Biochemist: The target is a bacterial Mth938-like domain-containing protein: MQIAQDTDDSFYKIKCYEKSHIQINEMNYDTSLILSPEKLIAPWEVDLQKLSVHDFELIQALNPKIFLLGTGEKALLPPADIINFFLKLKIGIEFMTTAAACRTFNVLASEKRKVVAGLII

The starting minibinder is: GIPELVIEFAREKVEYFKRARRNGEKFSPEQIETFALSLRAYRRVLEEEGDEEALREFERLIRELQ

Here is the predicted structure of the unmutated complex.
Amino acid sequence: MQIAQDTDDSFYKIKCYEKSHIQINEMNYDTSLILSPEKLIAPWEVDLQKLSVHDFELIQALNPKIFLLGTGEKALLPPADIINFFLKLKIGIEFMTTAAACRTFNVLASEKRKVVAGLII
Amino acid sequence: GIPELVIEFAREKVEYFKRARRNGEKFSPEQIETFALSLRAYRRVLEEEGDEEALREFERLIRELQ
């Protein structure tokens, strides 16, 4: 009999998302943050009403193939210059609610994809 | 330039969606919304670039989904 056990404690997993609170592994965060399977950057100093390319420049160093932008309670389109920033880097960008971004991140990370999420709360 | 990059990414997304549908994969409402939002974002970029030829090509790609 084979017993499958989840021993992936070295990678960040999003356990739940509730109105401006995100539980990652055993810790709770109440600020916007950037997350990859290997790194967590909190707080992410970002204002959804005043997004600029500068807010996203740090994503380049994480070298993702896919960037998920969770825009809070409603899925919103960022300014075009932000989209252009990711296009020029050949990074696929997806936009969704923060709750959807949390679920999508867990799926892609479990598939060993090079994913980074910017989760705005 | 930007219009060419947008068309490259849009074609990849459209082909992925078409292949998944042919293979019988089901998309959640959430996945469909995310896909639609990404295509809307690309259209907006092309509109701001003012590249009418790229917009016509983008619309052609989108019609392949129907």
């Amino acid at each position: 009999m084979q017993i499958a056990q989840d021993t992936d404690d070295s990678f960040y997993k999003i356990k739940c998302y509730e109105k401006s609170h995100i539980q990652i592994n055993e810790m709770n965060y109440d600020t916007s943050l950037i997350l990859s399977p290997e790194k967590l950057i909190a707080p992410w100093e970002v204002d959804l009403q005043k997004l600029s390319v500068h807010d996203f420049e740090l994503i380049q160093a994480l070298n993702p193939k896919i960037f998920l932008l969770g825009t809070g309670e409603k899925a919103l389109l960022p300014p075009a210059d932000i989209i252009n920033f990711f296009l020029k880097l050949k990074i696929g960008i997806e936009f969704m609610t923060t709750a959807a971004a949390c679920r999508t991140f867990n799926v892609l990370a479990s598939e060993k994809r090079k994913v980074v999420a910017g989760l705005i709360i | 330039g930007i219009p060419e990059l947008v068309i490259e990414f849009a074609r990849e997304k459209v082909e992925y969606f078409k292949r998944a549908r042919r293979n019988g994969e089901k998309f959640s409402p959430e996945q469909i919304e995310t896909f639609a939002l990404s295509l809307r974002a690309y259209r907006r970029v092309l509109e701001e670039e003012g590249d009418e030829e790229a917009l016509r090509e983008f619309e052609r790609l989108i019609r392949e989904l129907q």

Structural biologist: Nothing here is measured; every structure and every effect on binding is a computed prediction.

Biochemist: The first trial swaps R to H at position 44, in the binder's second helix, where arginine only grazes the target's L77, P78, P79 and A80. Which binds more tightly, variant or starting design?

Structural biologist: The starting design, by prediction. The variant cannot be placed reliably on the target. Such light contacts explain little, though arginine's reach or charge may matter.

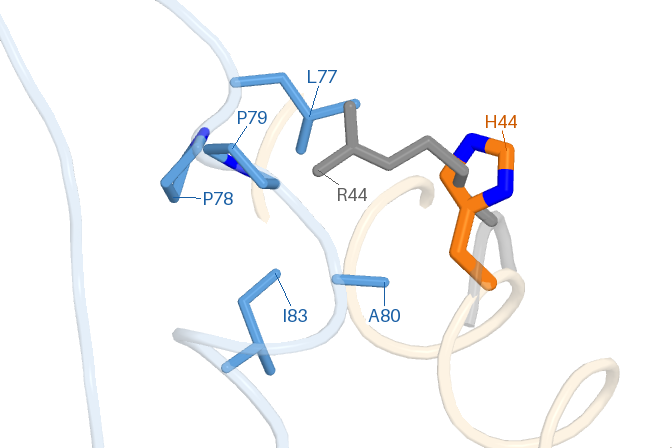
R to H at position 44 near target L77, P78, P79 and A80, with the old side chain gray, the new one orange and target residues blue. The close-ups each come from a single predicted structure, whose polar contacts are dashed; some don't hold up in repeat predictions, and the text doesn't count them.

Biochemist: Also in that helix, A41 rests on the target's F95. Would A to S at position 41 improve our hit?

Structural biologist: No, it is a predicted setback, with no dependable bound arrangement. A hydroxyl is probably unwelcome against a greasy aromatic ring.

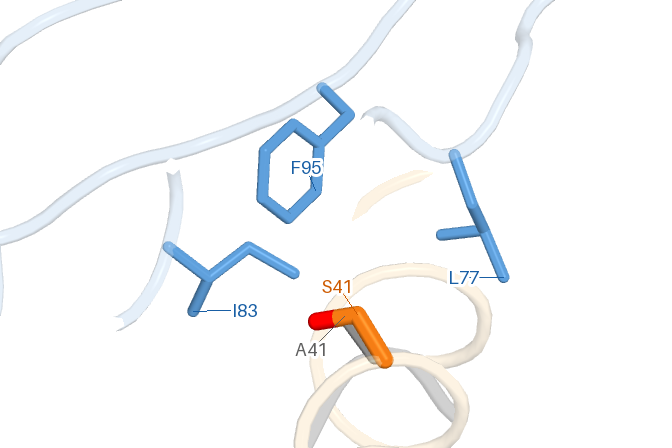
A to S at position 41, overlaid on the earlier pose, with target L77, I83 and F95.

Biochemist: Binder E30 lies against target A100 and forms a salt bridge with R103. How does E to Y at position 30 affect the bound state?

Structural biologist: It is predicted to be destabilised, and the pose becomes uncertain. Tyrosine is neutral, so the likely cost is the charge pairing.

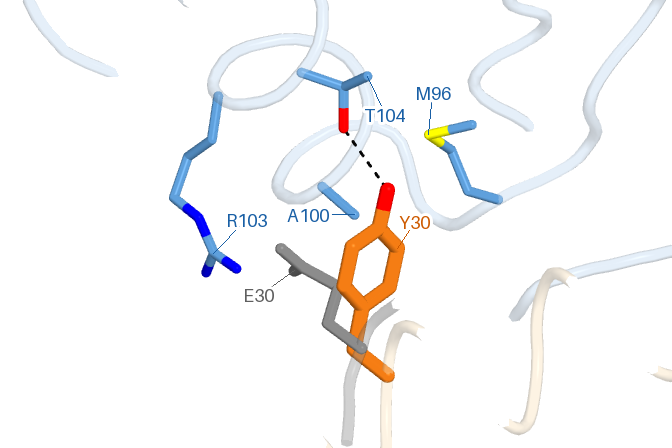
E to Y at position 30, with target M96, A100, R103 and T104.

Biochemist: Binder L37 nestles against the target's A75, L77 and F95. How does L to G at position 37 stack up against the running best?

Structural biologist: Behind it in predicted binding, with no convincing placement. Glycine leaves that hydrophobic patch uncovered and may also loosen the helix.

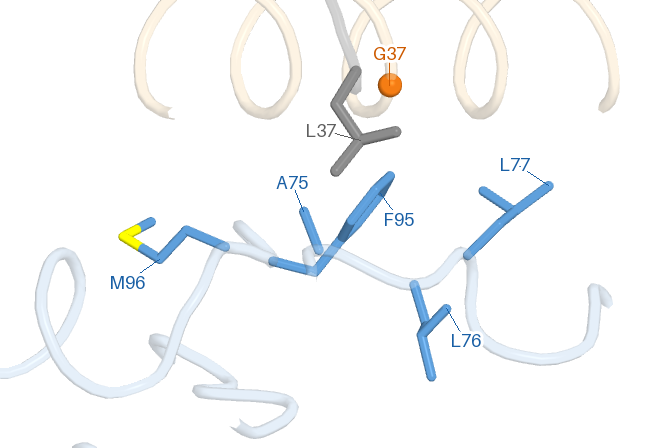
L to G at position 37, with target A75, L77 and F95.

Biochemist: In the first helix, L5 brushes target L87, K88 and K90. With L to I at position 5, which design binds more tightly?

Structural biologist: Neither; the predictions look equivalent. Isoleucine settles against L87 and K90, and binder V45 picks up target N84, but one hydrophobic side chain seems as good as the other. We keep leucine.

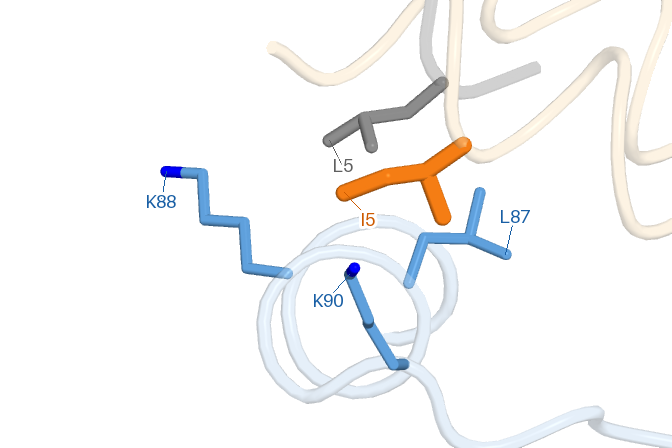
L to I at position 5, with target L87, K88 and K90.

Biochemist: In the second helix, T34 skims the target strand at E94, F95 and M96. Would T to S at position 34 improve our hit?

Structural biologist: Yes, a large predicted improvement. Serine hydrogen-bonds to E94 and to the backbone of F95. Losing threonine's methyl group probably lets the hydroxyl approach the strand at a better angle. This becomes the running best.

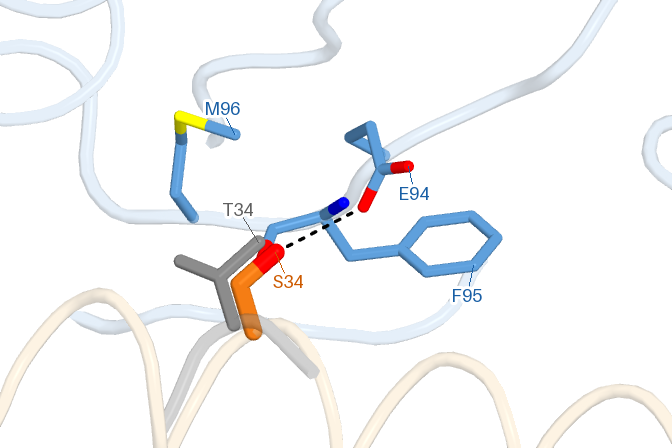
T to S at position 34, with target E94, F95 and M96.

Biochemist: With S34 in place, binder A41 touches target L77 and F95. What does A to V at position 41 do to the bound state?

Structural biologist: It is strongly destabilised in the prediction, and no trustworthy pose emerges. Valine is probably too bulky. Taken with the serine result, that suggests a spot needing something both small and nonpolar.

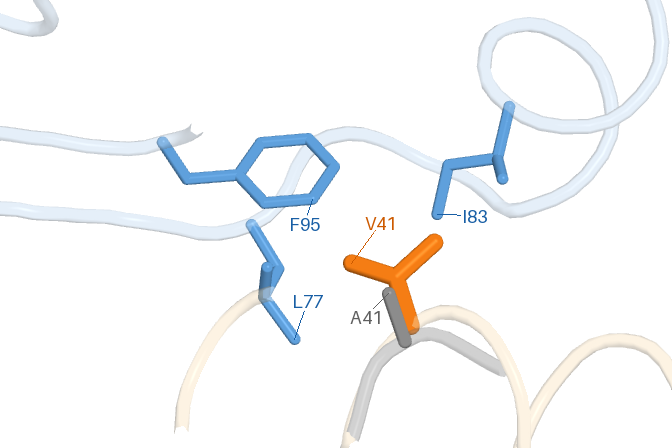
A to V at position 41, overlaid on the earlier pose, with target L77, I83 and F95.

Biochemist: Binder E30 still meets target A100 and pairs with R103. How does E to T at position 30 stack up?

Structural biologist: Far behind in predicted binding. Threonine hardly reaches either residue, and the salt bridge is gone. Large and small neutral replacements both lose, which points to the negative charge.

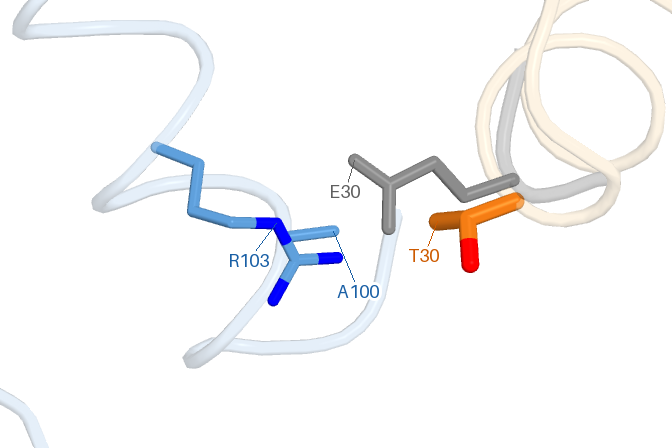
E to T at position 30, with target A100 and R103.

Biochemist: F9, in the binder's first helix, lies across target L87, K90, I91 and G92. Which binds more tightly, the running best or the variant with F to D at position 9?

Structural biologist: The running best, by a wide predicted margin. The variant has no reliable placement. Aspartate presumably cannot replace the ring's broad nonpolar contact, even with the target's lysine nearby.

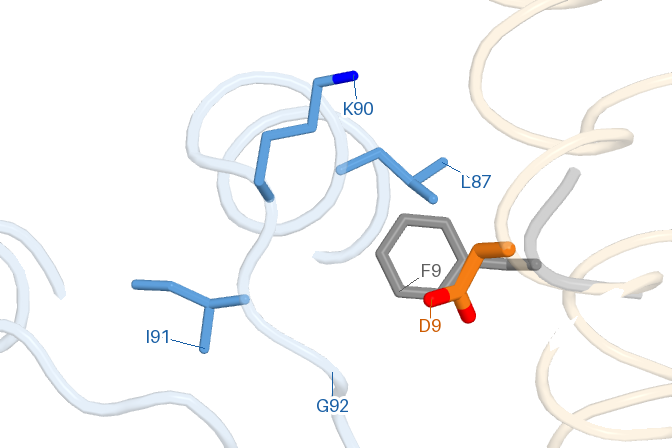
F to D at position 9, with target L87, K90, I91 and G92.

Biochemist: In the second helix, V45 sits against the target's I83. Would V to F at position 45 improve our hit?

Structural biologist: No, it is a major predicted setback, leaving the pose in doubt. The ring probably needs more room than the facing target helix allows.

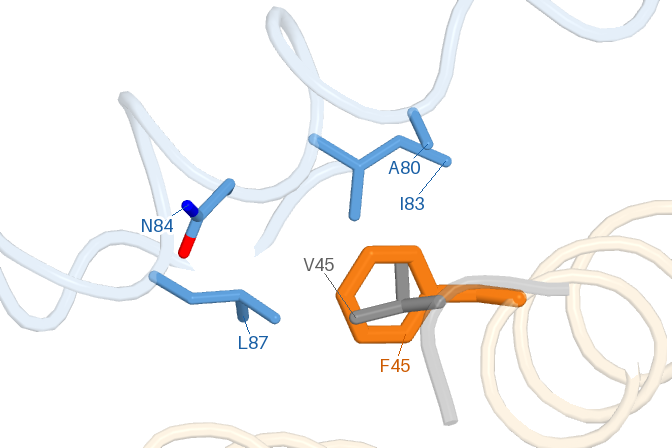
V to F at position 45, with target A80, I83, N84 and L87.

Biochemist: K13, in the first helix, forms a salt bridge with target E94. How does K to R at position 13 affect the bound state?

Structural biologist: The prediction is a sharp destabilisation, with no settled pose. The positive charge survives, so charge alone cannot explain it. Arginine's larger, flat end may simply not fit.

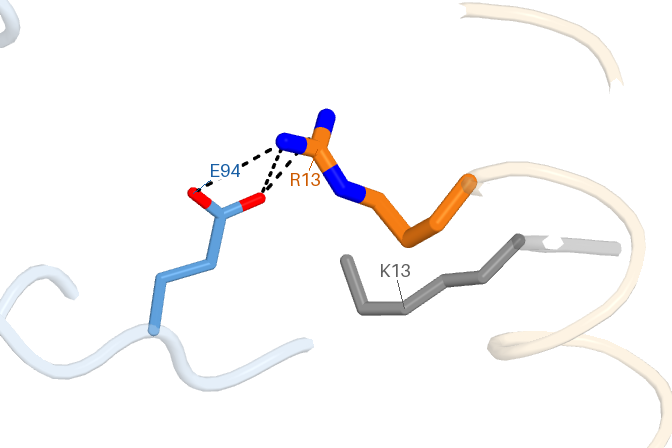
K to R at position 13, with target E94.

Biochemist: Back to binder F9 and its contacts with target L87, K90, I91 and G92. How does F to Q at position 9 stack up?

Structural biologist: Far behind, as computed. Glutamine holds on to L87 alone. Since a neutral polar residue loses as well as aspartate, the missing hydrophobic ring is the likely common cause.

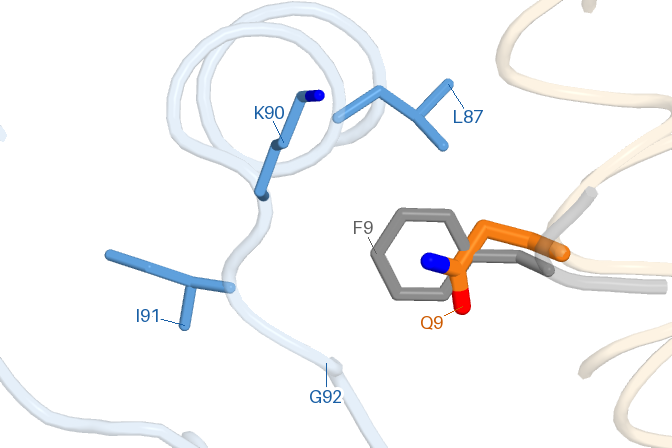
F to Q at position 9, with target L87, K90, I91 and G92.

Biochemist: In the running best, R44 leans on target L77 and hydrogen-bonds to the backbone of P78. With R to Q at position 44, which design binds more tightly?

Structural biologist: The running best is predicted to be much tighter. Glutamine only grazes L77 and misses the hydrogen bond. Like histidine, it is probably too short to do arginine's job along this loop.

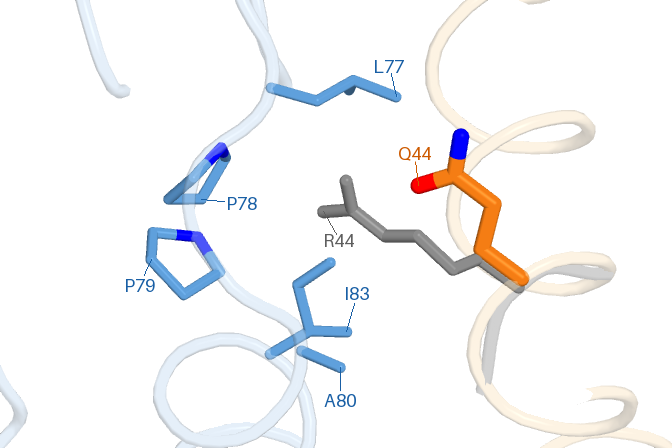
R to Q at position 44, with target L77, P78, P79 and A80.

Biochemist: Binder L5 still only brushes target L87, K88 and K90. Would L to F at position 5 improve our hit?

Structural biologist: No, it is predicted to be a lateral change. The new ring covers L87, K90, I91 and G92. Binder Y42 gains L87 and a hydrogen bond to the I93 backbone, and binder I2 trades N84 for L87. But F9 loses L87 and K90, so the rings may be competing for one surface. Leucine stays.

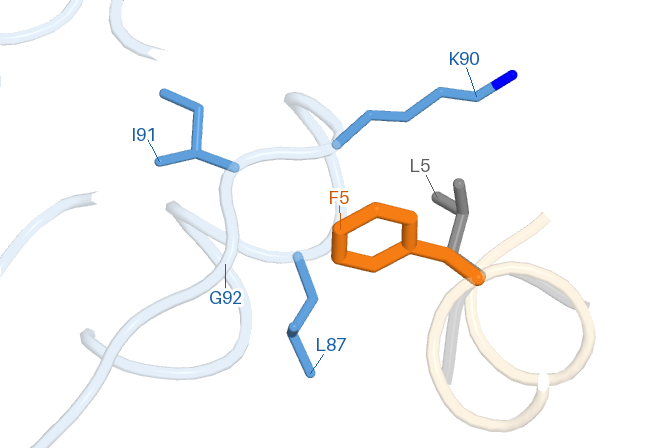
L to F at position 5, the old binder overlaid on the new pose, with target L87, K90, I91 and G92.

Biochemist: Near the start of the first helix, I2 rests on target N84 and K88. What does I to L at position 2 do to the bound state?

Structural biologist: It is predicted to be stabilised. Leucine keeps the same partners, while binder L5 gains target K90, A41 gains I83 and Y42 gains L87. Its different branching may let both helices seat more closely. This is the new running best, carrying L2 and S34.

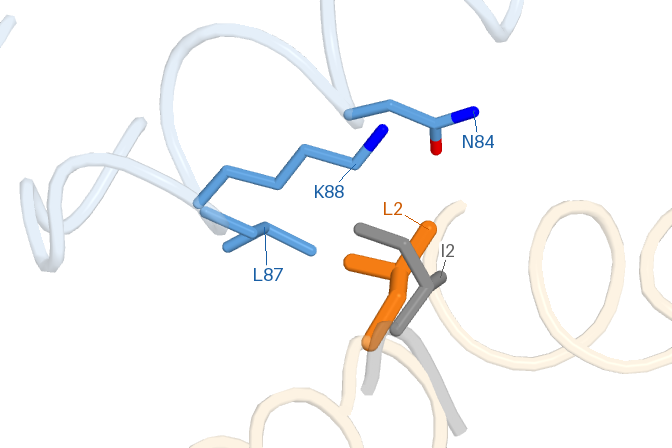
I to L at position 2, with target N84, L87 and K88.

Biochemist: In the same helix, V6 makes only glancing contact with target L87. How does V to A at position 6 stack up?

Structural biologist: Far behind in predicted binding, though alanine grazes L87 too. The second helix's contacts shift: S34 gains target M96, R44 gains L77 and V45 trades N84 for L87, while A41 loses L77. These changes don't clearly explain the drop; valine may support the binder's own packing.

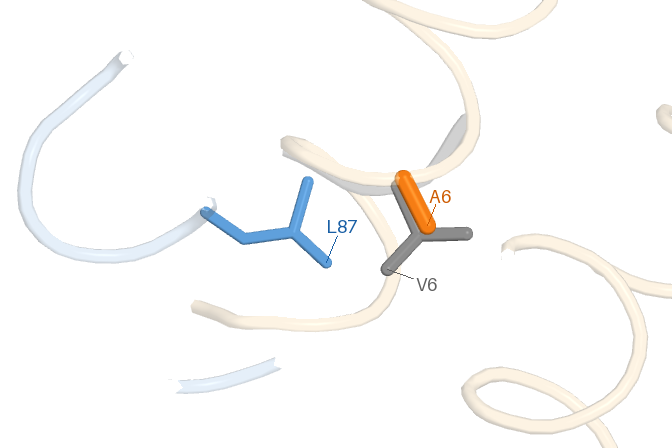
V to A at position 6, with target L87.

Biochemist: With L2 present, F9 still spans target L87, K90, I91 and G92. Which binds more tightly on this background, the running best or the variant with F to Q at position 9?

Structural biologist: The running best, by far, in the prediction. Glutamine again keeps only L87. Binder V6 gains target L87, S34 gains M96 and S38 hydrogen-bonds to the I93 backbone, but A41 loses L77 and V45 loses I83 and N84. The ring seems to help position the whole binder.

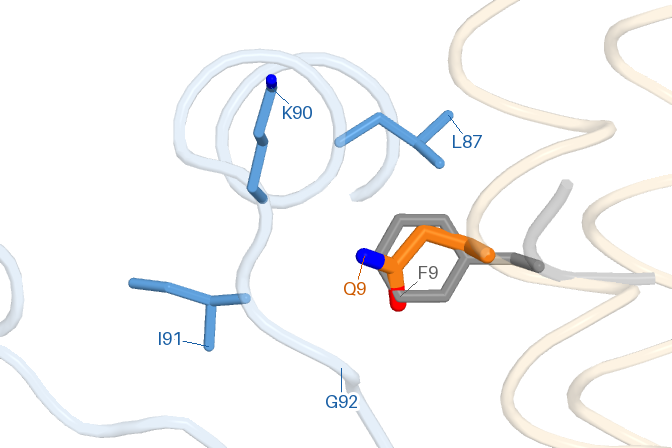
F to Q at position 9, with target L87, K90, I91 and G92.

Biochemist: In the second helix, R40 lies against target L77. Would R to L at position 40 improve our hit?

Structural biologist: No, the predicted move is sideways. Leucine touches L77 too, suggesting that arginine contributes through its nonpolar stem rather than its charge. We keep arginine.

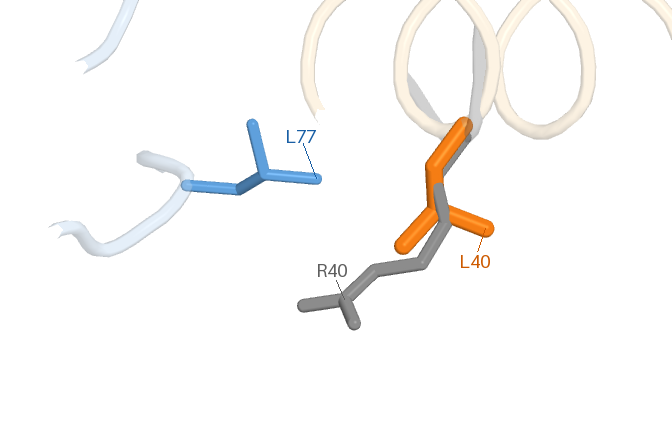
R to L at position 40, with target L77.

Biochemist: Which design is best overall?

Structural biologist: The one with T to S at position 34 and I to L at position 2. It is predicted to bind far better than the start, with a confidently modelled interface. Its sequence is: GLPELVIEFAREKVEYFKRARRNGEKFSPEQIESFALSLRAYRRVLEEEGDEEALREFERLIRELQ

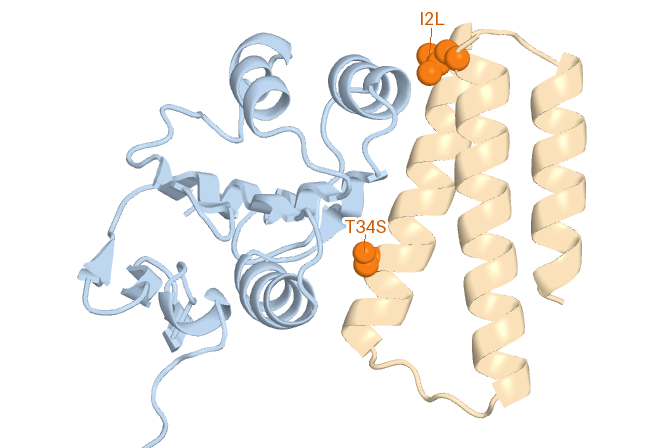
The final complex, target pale blue and binder pale orange, with the changed side chains as orange spheres.

Biochemist: So what does this target want from a binder?

Structural biologist: The predictions favor closely fitted hydrophobic contacts: binder F9 across target L87, K90, I91 and G92, L37 on A75, L77 and F95, and leucine at position 2 against N84 and K88. Small A41 and compact V45 suit the tight spots by F95 and I83, and valine is preferred to alanine at position 6.

They also favor specific polar partners: binder S34 for the target's F95 backbone, E30 for R103, K13 for E94 and long R44 for the P78 backbone. Positions 5 and 40 tolerate the hydrophobic alternatives tried, without predicted gain. Avoid polar residues at 9 and 41, extra bulk at 41 and 45, glycine at 37, neutral residues at 30 and shorter ones at 44, and don't assume arginine can stand in for lysine at 13.